Nanobody design against a Malassezia OTU domain-containing protein

Target sequence: MSGEPKKMSRQQRRQMAKDAREQQRLDSIRADVEREMAEAPQVNQSAVEEAGLKQLCDELQVQVHEITPDGHCLFNAVADQMNVRYPAQEPYTYENMRRAAASFMRQHAEEFMPFISDLDESSAGMDESSQKKDPKARFMEYCDAMENSSAWGGQPELLALSKVLYTPIYVIQAGLPIIKIGEEEFKDRSPLCIAYHVKMYGLGEHYNSLRPKV

Starting nanobody, numbered sequentially along the chain: QVQLVESGGGLVQAGGSLTLSCVASGRTSYVYGMGWFRQAPGKEREFVAAINWLLGLTNYADSVKGRFTISRDDAKNTVYLQMNSLKPEETAVYYCAAGPFNLGLGIPESDEYWGQGTQVTVSS

A model of the two together, with the target as the first chain:
């Protein structure tokens, strides 16, 4: 049993072709939404964002599942996606999503440190002393906070989660191209779909889960 | 590449206990999950138990839940399967697997590494 089947079946190849045609249609919808967003008055940005997201959701055959708007929202959105698309015997939670992201980033610090802008602090007015912790120590503190607090997650955490969960993560925002994390590496897996909202709640950024329509 | 070596198989009486171990070597920094599968003569290979240590989650087949325990020694890249109250129908070759696991299904993806297997025989 040392040899696992590695080549795609004829059915898998047909599914990839369907996915490619679907991507072309999604790209066309995205372009239309981008044009509408660019032409809309600024005061109506929230309403345009909401309408554009609904159109994308209809095309993708997903529906918004609202996530509590707090510092855990990214991790709760990913956990919800895993619980719906790849359920385990015990539910995924924001706690184990945070643990997984932080642990992966610690193990791959050299790859992640350049993307965490607050660690490479070079502002003369902010750090005139050699007594500040070095960048690696500050990175480890960042990871500890990501695991053990309500610190907001972002794209570095989503990249880590895509690797740990062995699946792509799509971040959908009206008016912008879909961000497809892990797409090339995990293209045979149905992606987790989350929505990124800038103005939906009037106060800041938020993530919701995009569940398949039942 | 990752190499997996199972040990601990053997003959045991029904109701007895046995501990399997699997040692991973090679480029193990990318291995976040390991599990056990088994194949009885004339049957398809079936999932037994898995652990993912970045998520802190374990998963067991319903037929072994409560009797088998999977654990990991973080320092040694070694996973253990403690099997208690063994039944004759659990006679099989037990395989260790390593790689990214979808813990929800306990089903290996196409990128897993596999051991050679260790025979477990439970006499009635």
């Amino acid at each position: 049993m040392s040899g696992e089947p590695k080549k795609m079946s004829r059915q898998q190849r047909r599914q990839m072709a369907k996915d490619a045609r679907e991507q072309q249609r999604l790209d066309s919808i995205r372009a239309d939404v981008e044009r509408e967003m660019a032409e809309a008055p600024q005061v109506n940005q929230s309403a345009v964002e909401e309408a554009g997201l609904k159109q994308l959701c209809d095309e993708l055959q997903v529906q918004v599942h609202e996530i509590t708007p707090d510092g855990h929202c990214l991790f709760n959105a990913v956990a919800d996606q895993m619980n719906v698309r790849y359920p385990a015997q015990e539910p995924y939670t924001y706690e184990n999503m945070r643990r997984a992201a932080a642990s992966f980033m610690r193990q791959h610090a050299e790859e992640f440190m350049p993307f965490i802008s607050d660690l490479d602090e070079s502002s003369a007015g902010m750090d005139e002393s050699s007594q500040k912790k070095d960048p690696k120590a500050r990175f480890m503190e960042y990871c500890d906070a990501m695991e053990n607090s309500s610190a907001w997650g972002g794209q570095p955490e989503l990249l880590a989660l895509s690797k740990v969960l062995y699946t792509p993560i799509y971040v959908i925002q009206a008016g912008l191209p879909i961000i497809k994390i892990g797409e090339e590496e995990f293209k045979d897996r149905s992606p987790l779909c989350i929505a990124y909202h800038v103005k939906m709640y009037g106060l800041g950024e938020h993530y919701n889960s995009l569940r398949p329509k039942v | 590449q990752v190499q997996l070596v199972e040990s601990g198989g053997g003959l045991v009486q029904a109701g007895g206990s046995l501990t399997l171990s699997c040692v991973a070597s090679g480029r193990t920094s990318y291995v976040y999950g390991m599990g056990w599968f088994r194949q009885a003569p004339g049957k398809e290979r079936e999932f037994v138990a898995a652990i993912n240590w970045l998520l802190g989650l374990t998963n067991y087949a319903d037929s072994v839940k409560g009797r088998f325990t999977i654990s990991r020694d973080d320092a040694k890249n070694t996973v253990y399967l403690q099997m208690n109250s063994l039944k004759p129908e659990e006679t099989a070759v037990y395989y260790c697997a390593a790689g990214p696991f979808n813990l929800g299904l306990g089903i290996p993806e196409s990128d897993e590494y596999w051991g050679q297997g260790t025979q477990v025989t439970v006499s009635s």

All the structures here, and every gain, loss or tie, are computed estimates rather than measurements.

Q: What does Leu54Thr/Gly104Arg do to the starting nanobody?

A: The modelled interaction gets much weaker. Leu54, in CDR2, originally rests against the target's helical residues Ala100, Ser103 and Val164, while Gly104, in CDR3, has no steady partner. The variant cannot be placed reliably on the target. Threonine may be too small and polar for that patch, but this step does not separate the two substitutions.

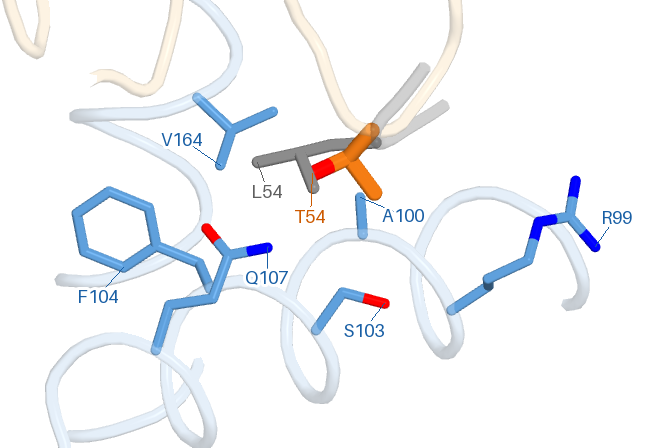
Leu54Thr near target Ala100, Ser103 and Val164, with the old side chain gray, the new one orange and target residues blue. Throughout, dashed lines are the polar contacts of just the one model drawn; the description keeps to bonds found in a majority of the models.

Q: How does the starting design respond to Leu55Val?

A: The variant is far inferior by the score. Leu55, in CDR2, touches target Ala100 and Leu165, and with valine no dependable arrangement emerges. In this setting, the shorter side chain may fail to span those residues.

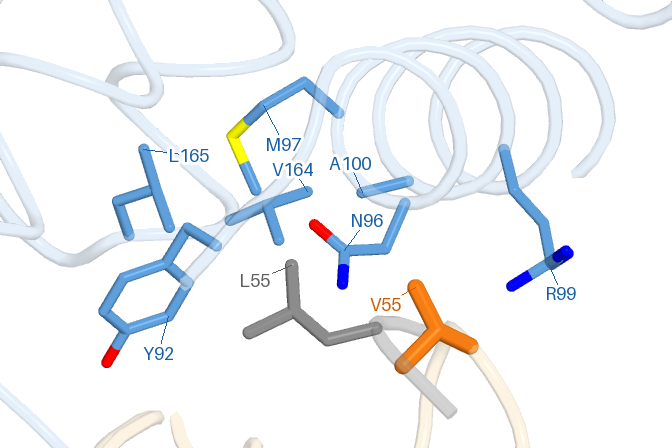
Leu55Val among target Tyr92, Met97, Ala100 and Leu165.

Q: And what about Leu54Tyr?

A: The modelled interaction gets stronger, and this becomes the current lead. Tyr54 keeps leucine's contact with target Val164 and trades Ala100 and Ser103 for Phe104, suggesting that a broad ring suits this partly aromatic surface. The nanobody shifts: its Tyr32 leaves target Phe104 for Tyr166 and a hydrogen bond to the Lys163 backbone. Binder Leu55 gains target Tyr92, while binder Asp111 loses its hydrogen bond to target Tyr166.

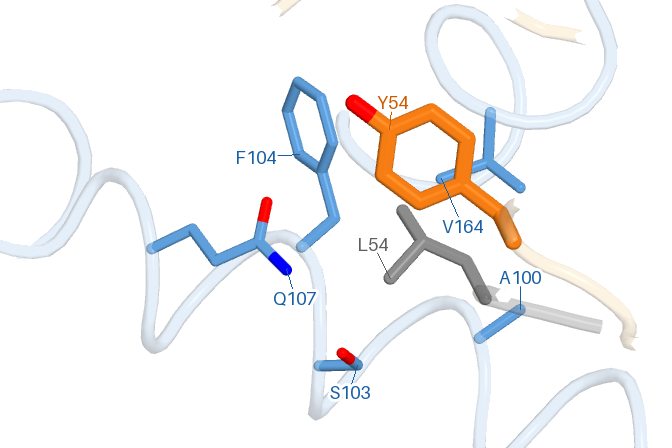
Leu54Tyr beside target Phe104, Gln107 and Val164.

Q: With Tyr54 carried forward, what follows from Leu57Ser?

A: By the score, it is far inferior. Leu57, in CDR2, lies against Glu90 and Tyr92 in a target loop, whereas serine holds no steady contact, probably for lack of nonpolar surface. The binder moves and gains some helix contacts, but its Tyr32 and Thr58 lose hydrogen bonds to target Lys163 and Glu90, respectively.

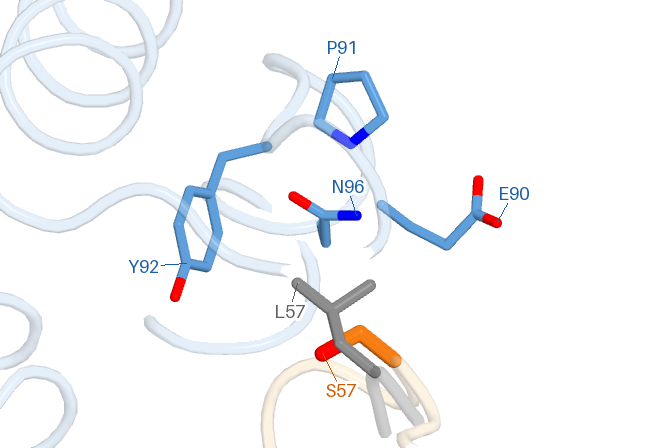
Leu57Ser next to target Glu90, Pro91 and Tyr92.

Q: What happens when the current lead takes Leu55Val/Asn59Thr?

A: The pair is superior by the score, and both substitutions are kept. Val55 retains target Tyr92, Asn96 and Met97, gives up Leu165, and forms a backbone hydrogen bond to Arg99. Thr59, also in CDR2, still touches target Gln89, without asparagine's hydrogen bond. Binder Tyr54 adds target Ser103 and Gln107. Since valine fared badly in the starting design, its effect seems to depend on Tyr54, Thr59 or both, and neither new substitution can take sole credit.

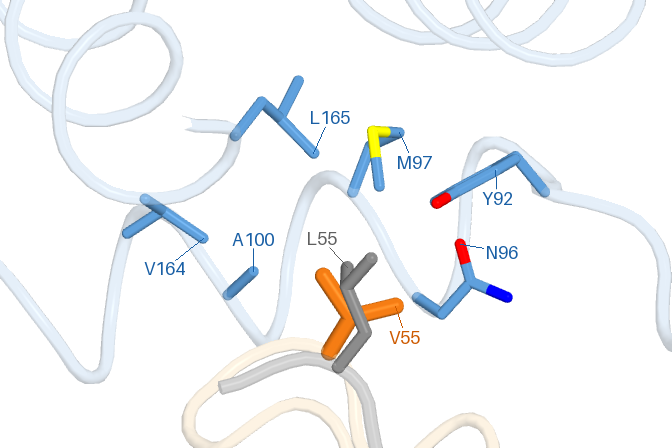
Leu55Val with target Tyr92, Asn96 and Met97.

Q: How does Leu57Trp/Asn102Gly compare with this new lead?

A: It makes the modelled interaction much weaker. Leu57 had covered target Glu90 and Tyr92, and Asn102, in CDR3, only grazed target Pro87. Now the complex has no reliable geometry. Tryptophan may be too bulky, or glycine may loosen CDR3.

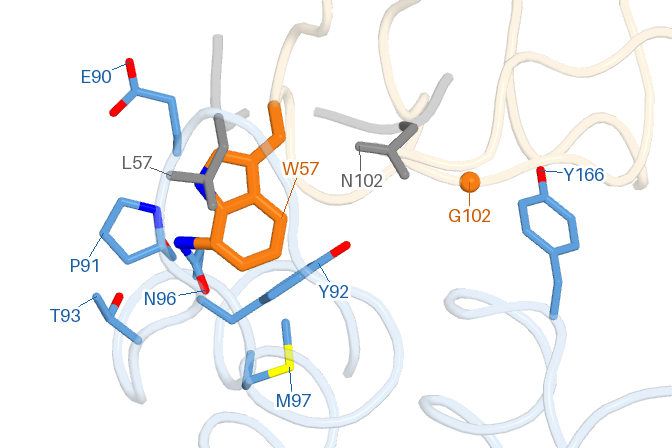
Leu57Trp/Asn102Gly with target Glu90, Tyr92 and Tyr166.

Q: Suppose the only substitution is Gly104Leu?

A: The result is far inferior by the score. Gly104 makes a backbone-to-backbone hydrogen bond with target Pro87. With leucine the binder shifts and that bond disappears, and the added side chain finds no lasting contact that might repay the loss.

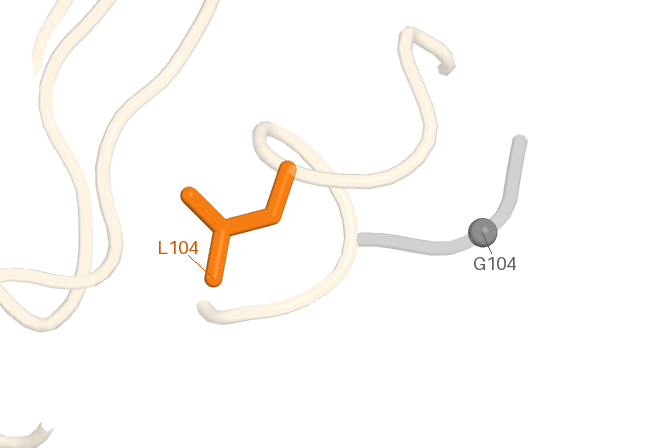
Gly104Leu, with the earlier binder laid onto the new pose and no target residue close enough to draw.

Q: What is the effect of Thr59Ile?

A: The modelled interaction becomes far weaker. Thr59 sits against target Gln89, but the isoleucine variant has no trustworthy placement. Both residues branch near the backbone, so the extra bulk or the missing hydroxyl may be what suits the polar glutamine poorly.

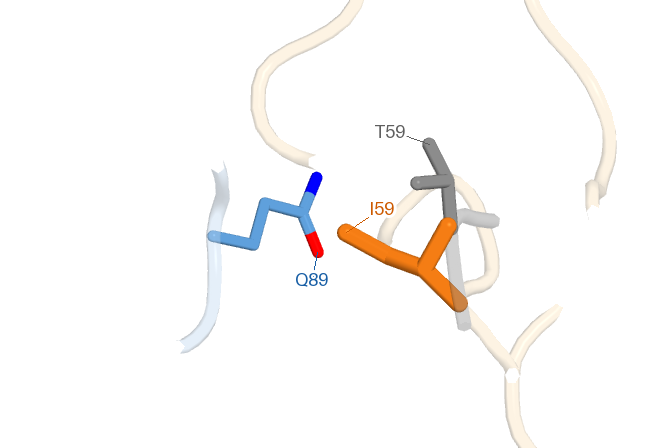
Thr59Ile beside target Gln89.

Q: Where does Tyr32Gly/Gly104Leu leave the design?

A: It is inferior to the current lead by the score. Removing the CDR1 ring at position 32 gives up packing against target Lys163, Val164 and Tyr166, and Leu104 again lacks the bond to target Pro87. The binder shifts. The setback is smaller than with Gly104Leu alone, which the contacts do not explain.

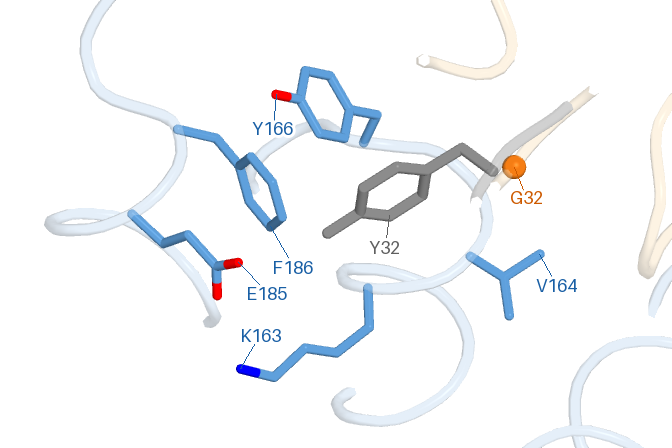
Tyr32Gly near target Lys163, Val164 and Tyr166.

Q: What comes of Thr59Lys/Asn102Ile?

A: This step gives a much weaker modelled interaction. Lys59 still meets target Gln89, and Ile102 loses only a faint touch on target Pro87. The repositioned binder even gains a hydrogen bond from its Thr58 to target Glu90, so the contacts offer no clear reason for so large a drop.

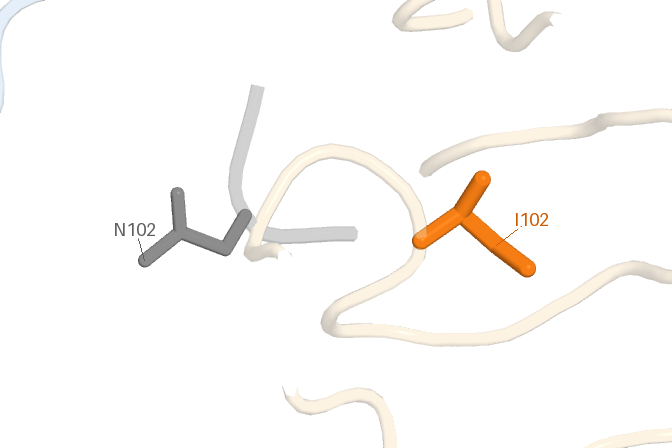
Asn102Ile, with the earlier binder overlaid on the new pose and no target residue within drawing range.

Q: How does Tyr54Ile/Leu103Gly fare?

A: It proves far inferior by the score. In the current lead, Tyr54 spreads across target Ala100, Ser103, Phe104, Gln107 and Val164 and hydrogen bonds to Gln107, while Leu103, in CDR3, leans on target Ala88. The variant's position is uncertain, and either loss of packing could be responsible.

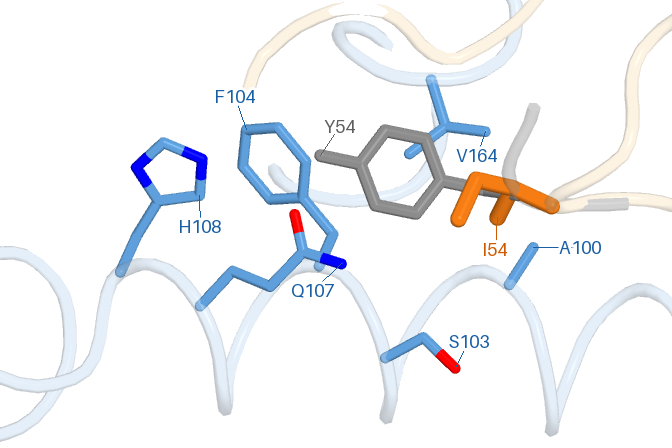
Tyr54Ile among target Ala100, Phe104, Gln107 and Val164.

Q: What about Tyr54Leu/Gly104Leu?

A: The modelled interaction gets much weaker, with no convincing complex. Leucine at 54 lacks both the ring that lay against target Phe104 and a hydroxyl to offer Gln107. However, Gly104Leu, which earlier cost the bond to target Pro87, is damaging alone, so the share due to position 54 is unclear.

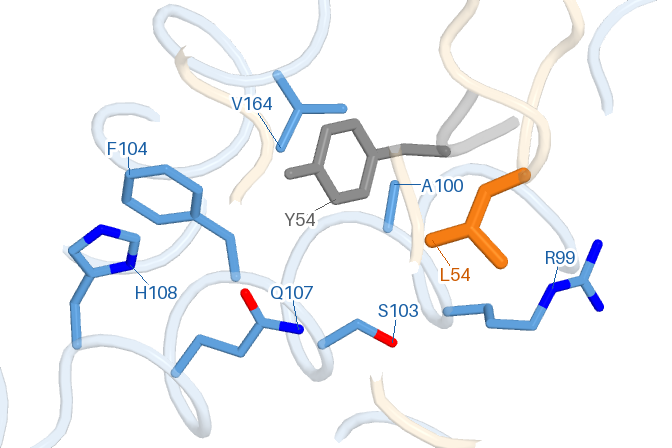
Tyr54Leu near target Ser103, Phe104, Gln107 and Val164.

Q: What does Gly104Arg do by itself?

A: The score is essentially level, and the current lead keeps glycine. Arginine replaces the backbone hydrogen bond to target Pro87 with packing on the same residue, plausibly an even trade. This hints that Leu54Thr drove the first step's loss, though the surrounding sequence differed then.

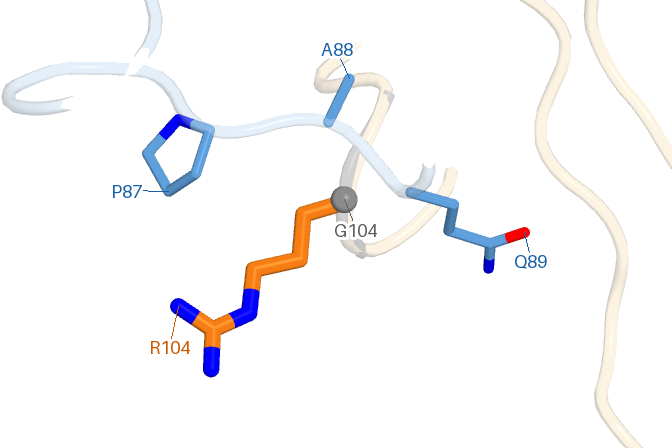
Gly104Arg alongside target Pro87, Ala88 and Gln89.

Q: How does the current lead take Tyr30Leu/Leu57Tyr?

A: The pair is far inferior by the score and cannot be positioned with confidence. Tyr30, in CDR1, only brushed target His108, whereas Leu57 packed against target Glu90 and Tyr92. A large ring at 57 is again a suspect, but it has not been tested alone.

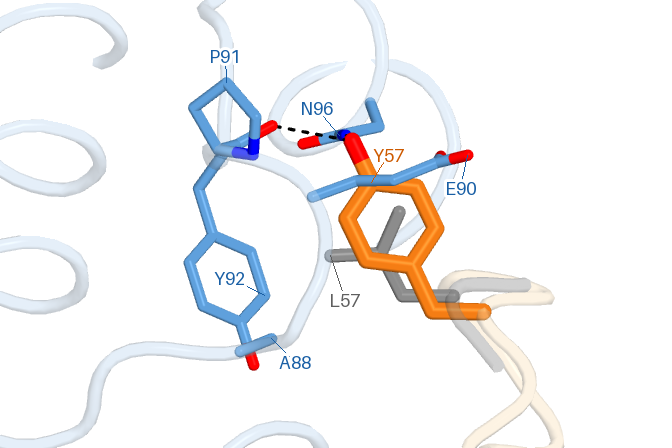
Leu57Tyr by target Glu90, Pro91 and Tyr92.

Q: And if the substitution is Gly104Met?

A: The modelled interaction gets weaker, though less sharply than with Gly104Leu. The hydrogen bond to target Pro87 goes, and methionine finds no stable partner. Since arginine is tolerated, the trouble seems to be the unreplaced contact more than size itself.

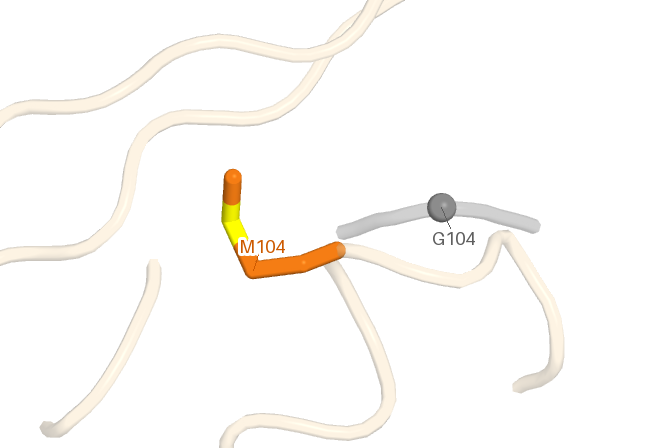
Gly104Met, with the earlier binder superimposed on the new pose and no target residue near enough to show.

Q: What does Tyr54Ile do on its own?

A: By the score it is far inferior, and no dependable arrangement remains. This isolates position 54: a short, branched hydrocarbon presumably can neither cover the target surface from Ala100 and Phe104 across to Val164 nor replace the hydrogen bond to Gln107.

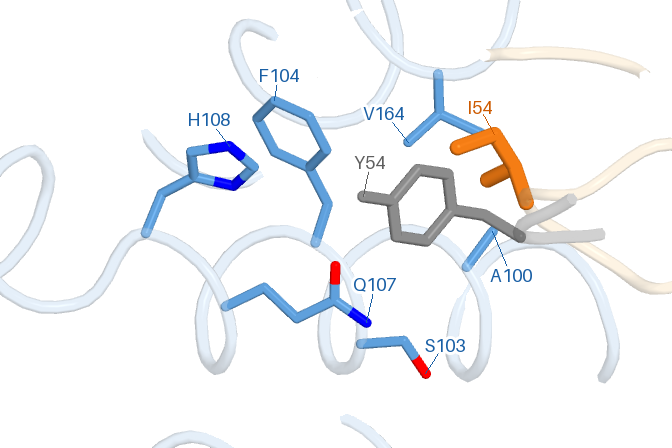
Tyr54Ile, laid onto the earlier design's pose, with target Ala100, Phe104, Gln107 and Val164.

Q: What happens with Leu57Ile?

A: The modelled interaction gets stronger, making this the current lead. Isoleucine keeps leucine's contacts with target Glu90 and Tyr92. As the binder shifts, its Thr58 gains a hydrogen bond to target Glu90 and its Pro100 leaves target Tyr166. The same nonpolar bulk, branched differently, may seat CDR2 better against the target loop.

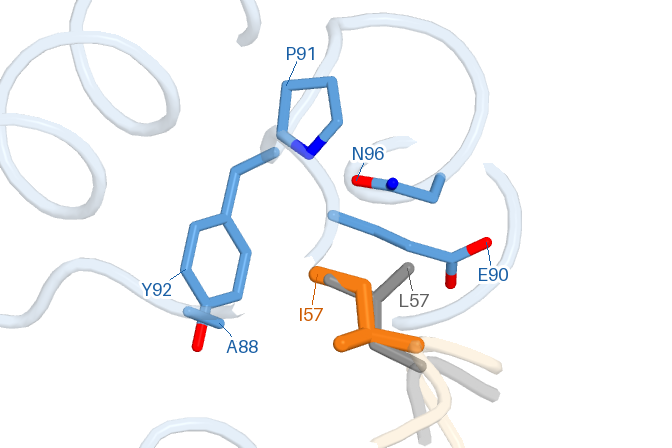
Leu57Ile beside target Glu90, Pro91 and Tyr92.

The best design overall carries Leu54Tyr/Leu55Val/Leu57Ile/Asn59Thr, has a confidently predicted interface, and is far superior to the start by the score.

Its sequence: QVQLVESGGGLVQAGGSLTLSCVASGRTSYVYGMGWFRQAPGKEREFVAAINWYVGITTYADSVKGRFTISRDDAKNTVYLQMNSLKPEETAVYYCAAGPFNLGLGIPESDEYWGQGTQVTVSS

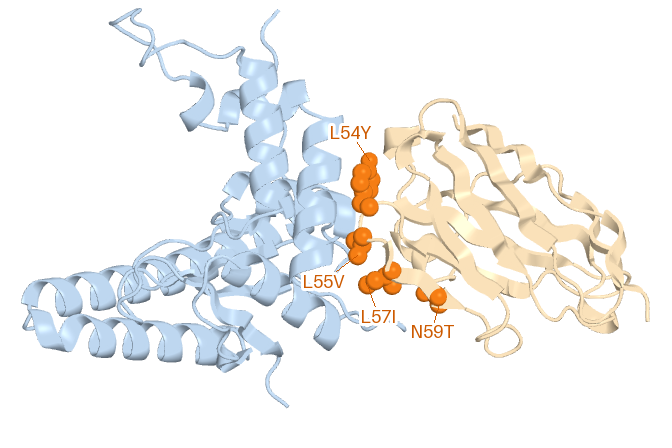
The whole final complex, with the target pale blue, the binder pale orange and the side chains that differ from the start as orange spheres.

Against this target, the predictions favor an interface carried by CDR2. At binder position 54 they prefer tyrosine, whose ring covers the target's helical patch around Phe104 and Val164 and which hydrogen bonds to Gln107. At 57 they favor a medium-sized aliphatic side chain, best of all isoleucine, against target Glu90 and Tyr92. Valine at 55 fits target Tyr92, Asn96 and Met97, but is supported only in the company of binder Tyr54 and the small, polar Thr59. Binder Thr58, Thr59 and Tyr60 hold the target loop at Gln89 and Glu90, while binder Tyr32 rests on target Val164 and binder Phe101 on target Leu165 and Tyr166.

The predictions argue against isoleucine at binder position 54 or 59, serine at 57, and leucine or methionine at 104, where glycine and arginine do about equally well. Threonine at 54, large aromatics at 57 and lysine at 59 also look unfavorable, although that evidence comes only from paired substitutions.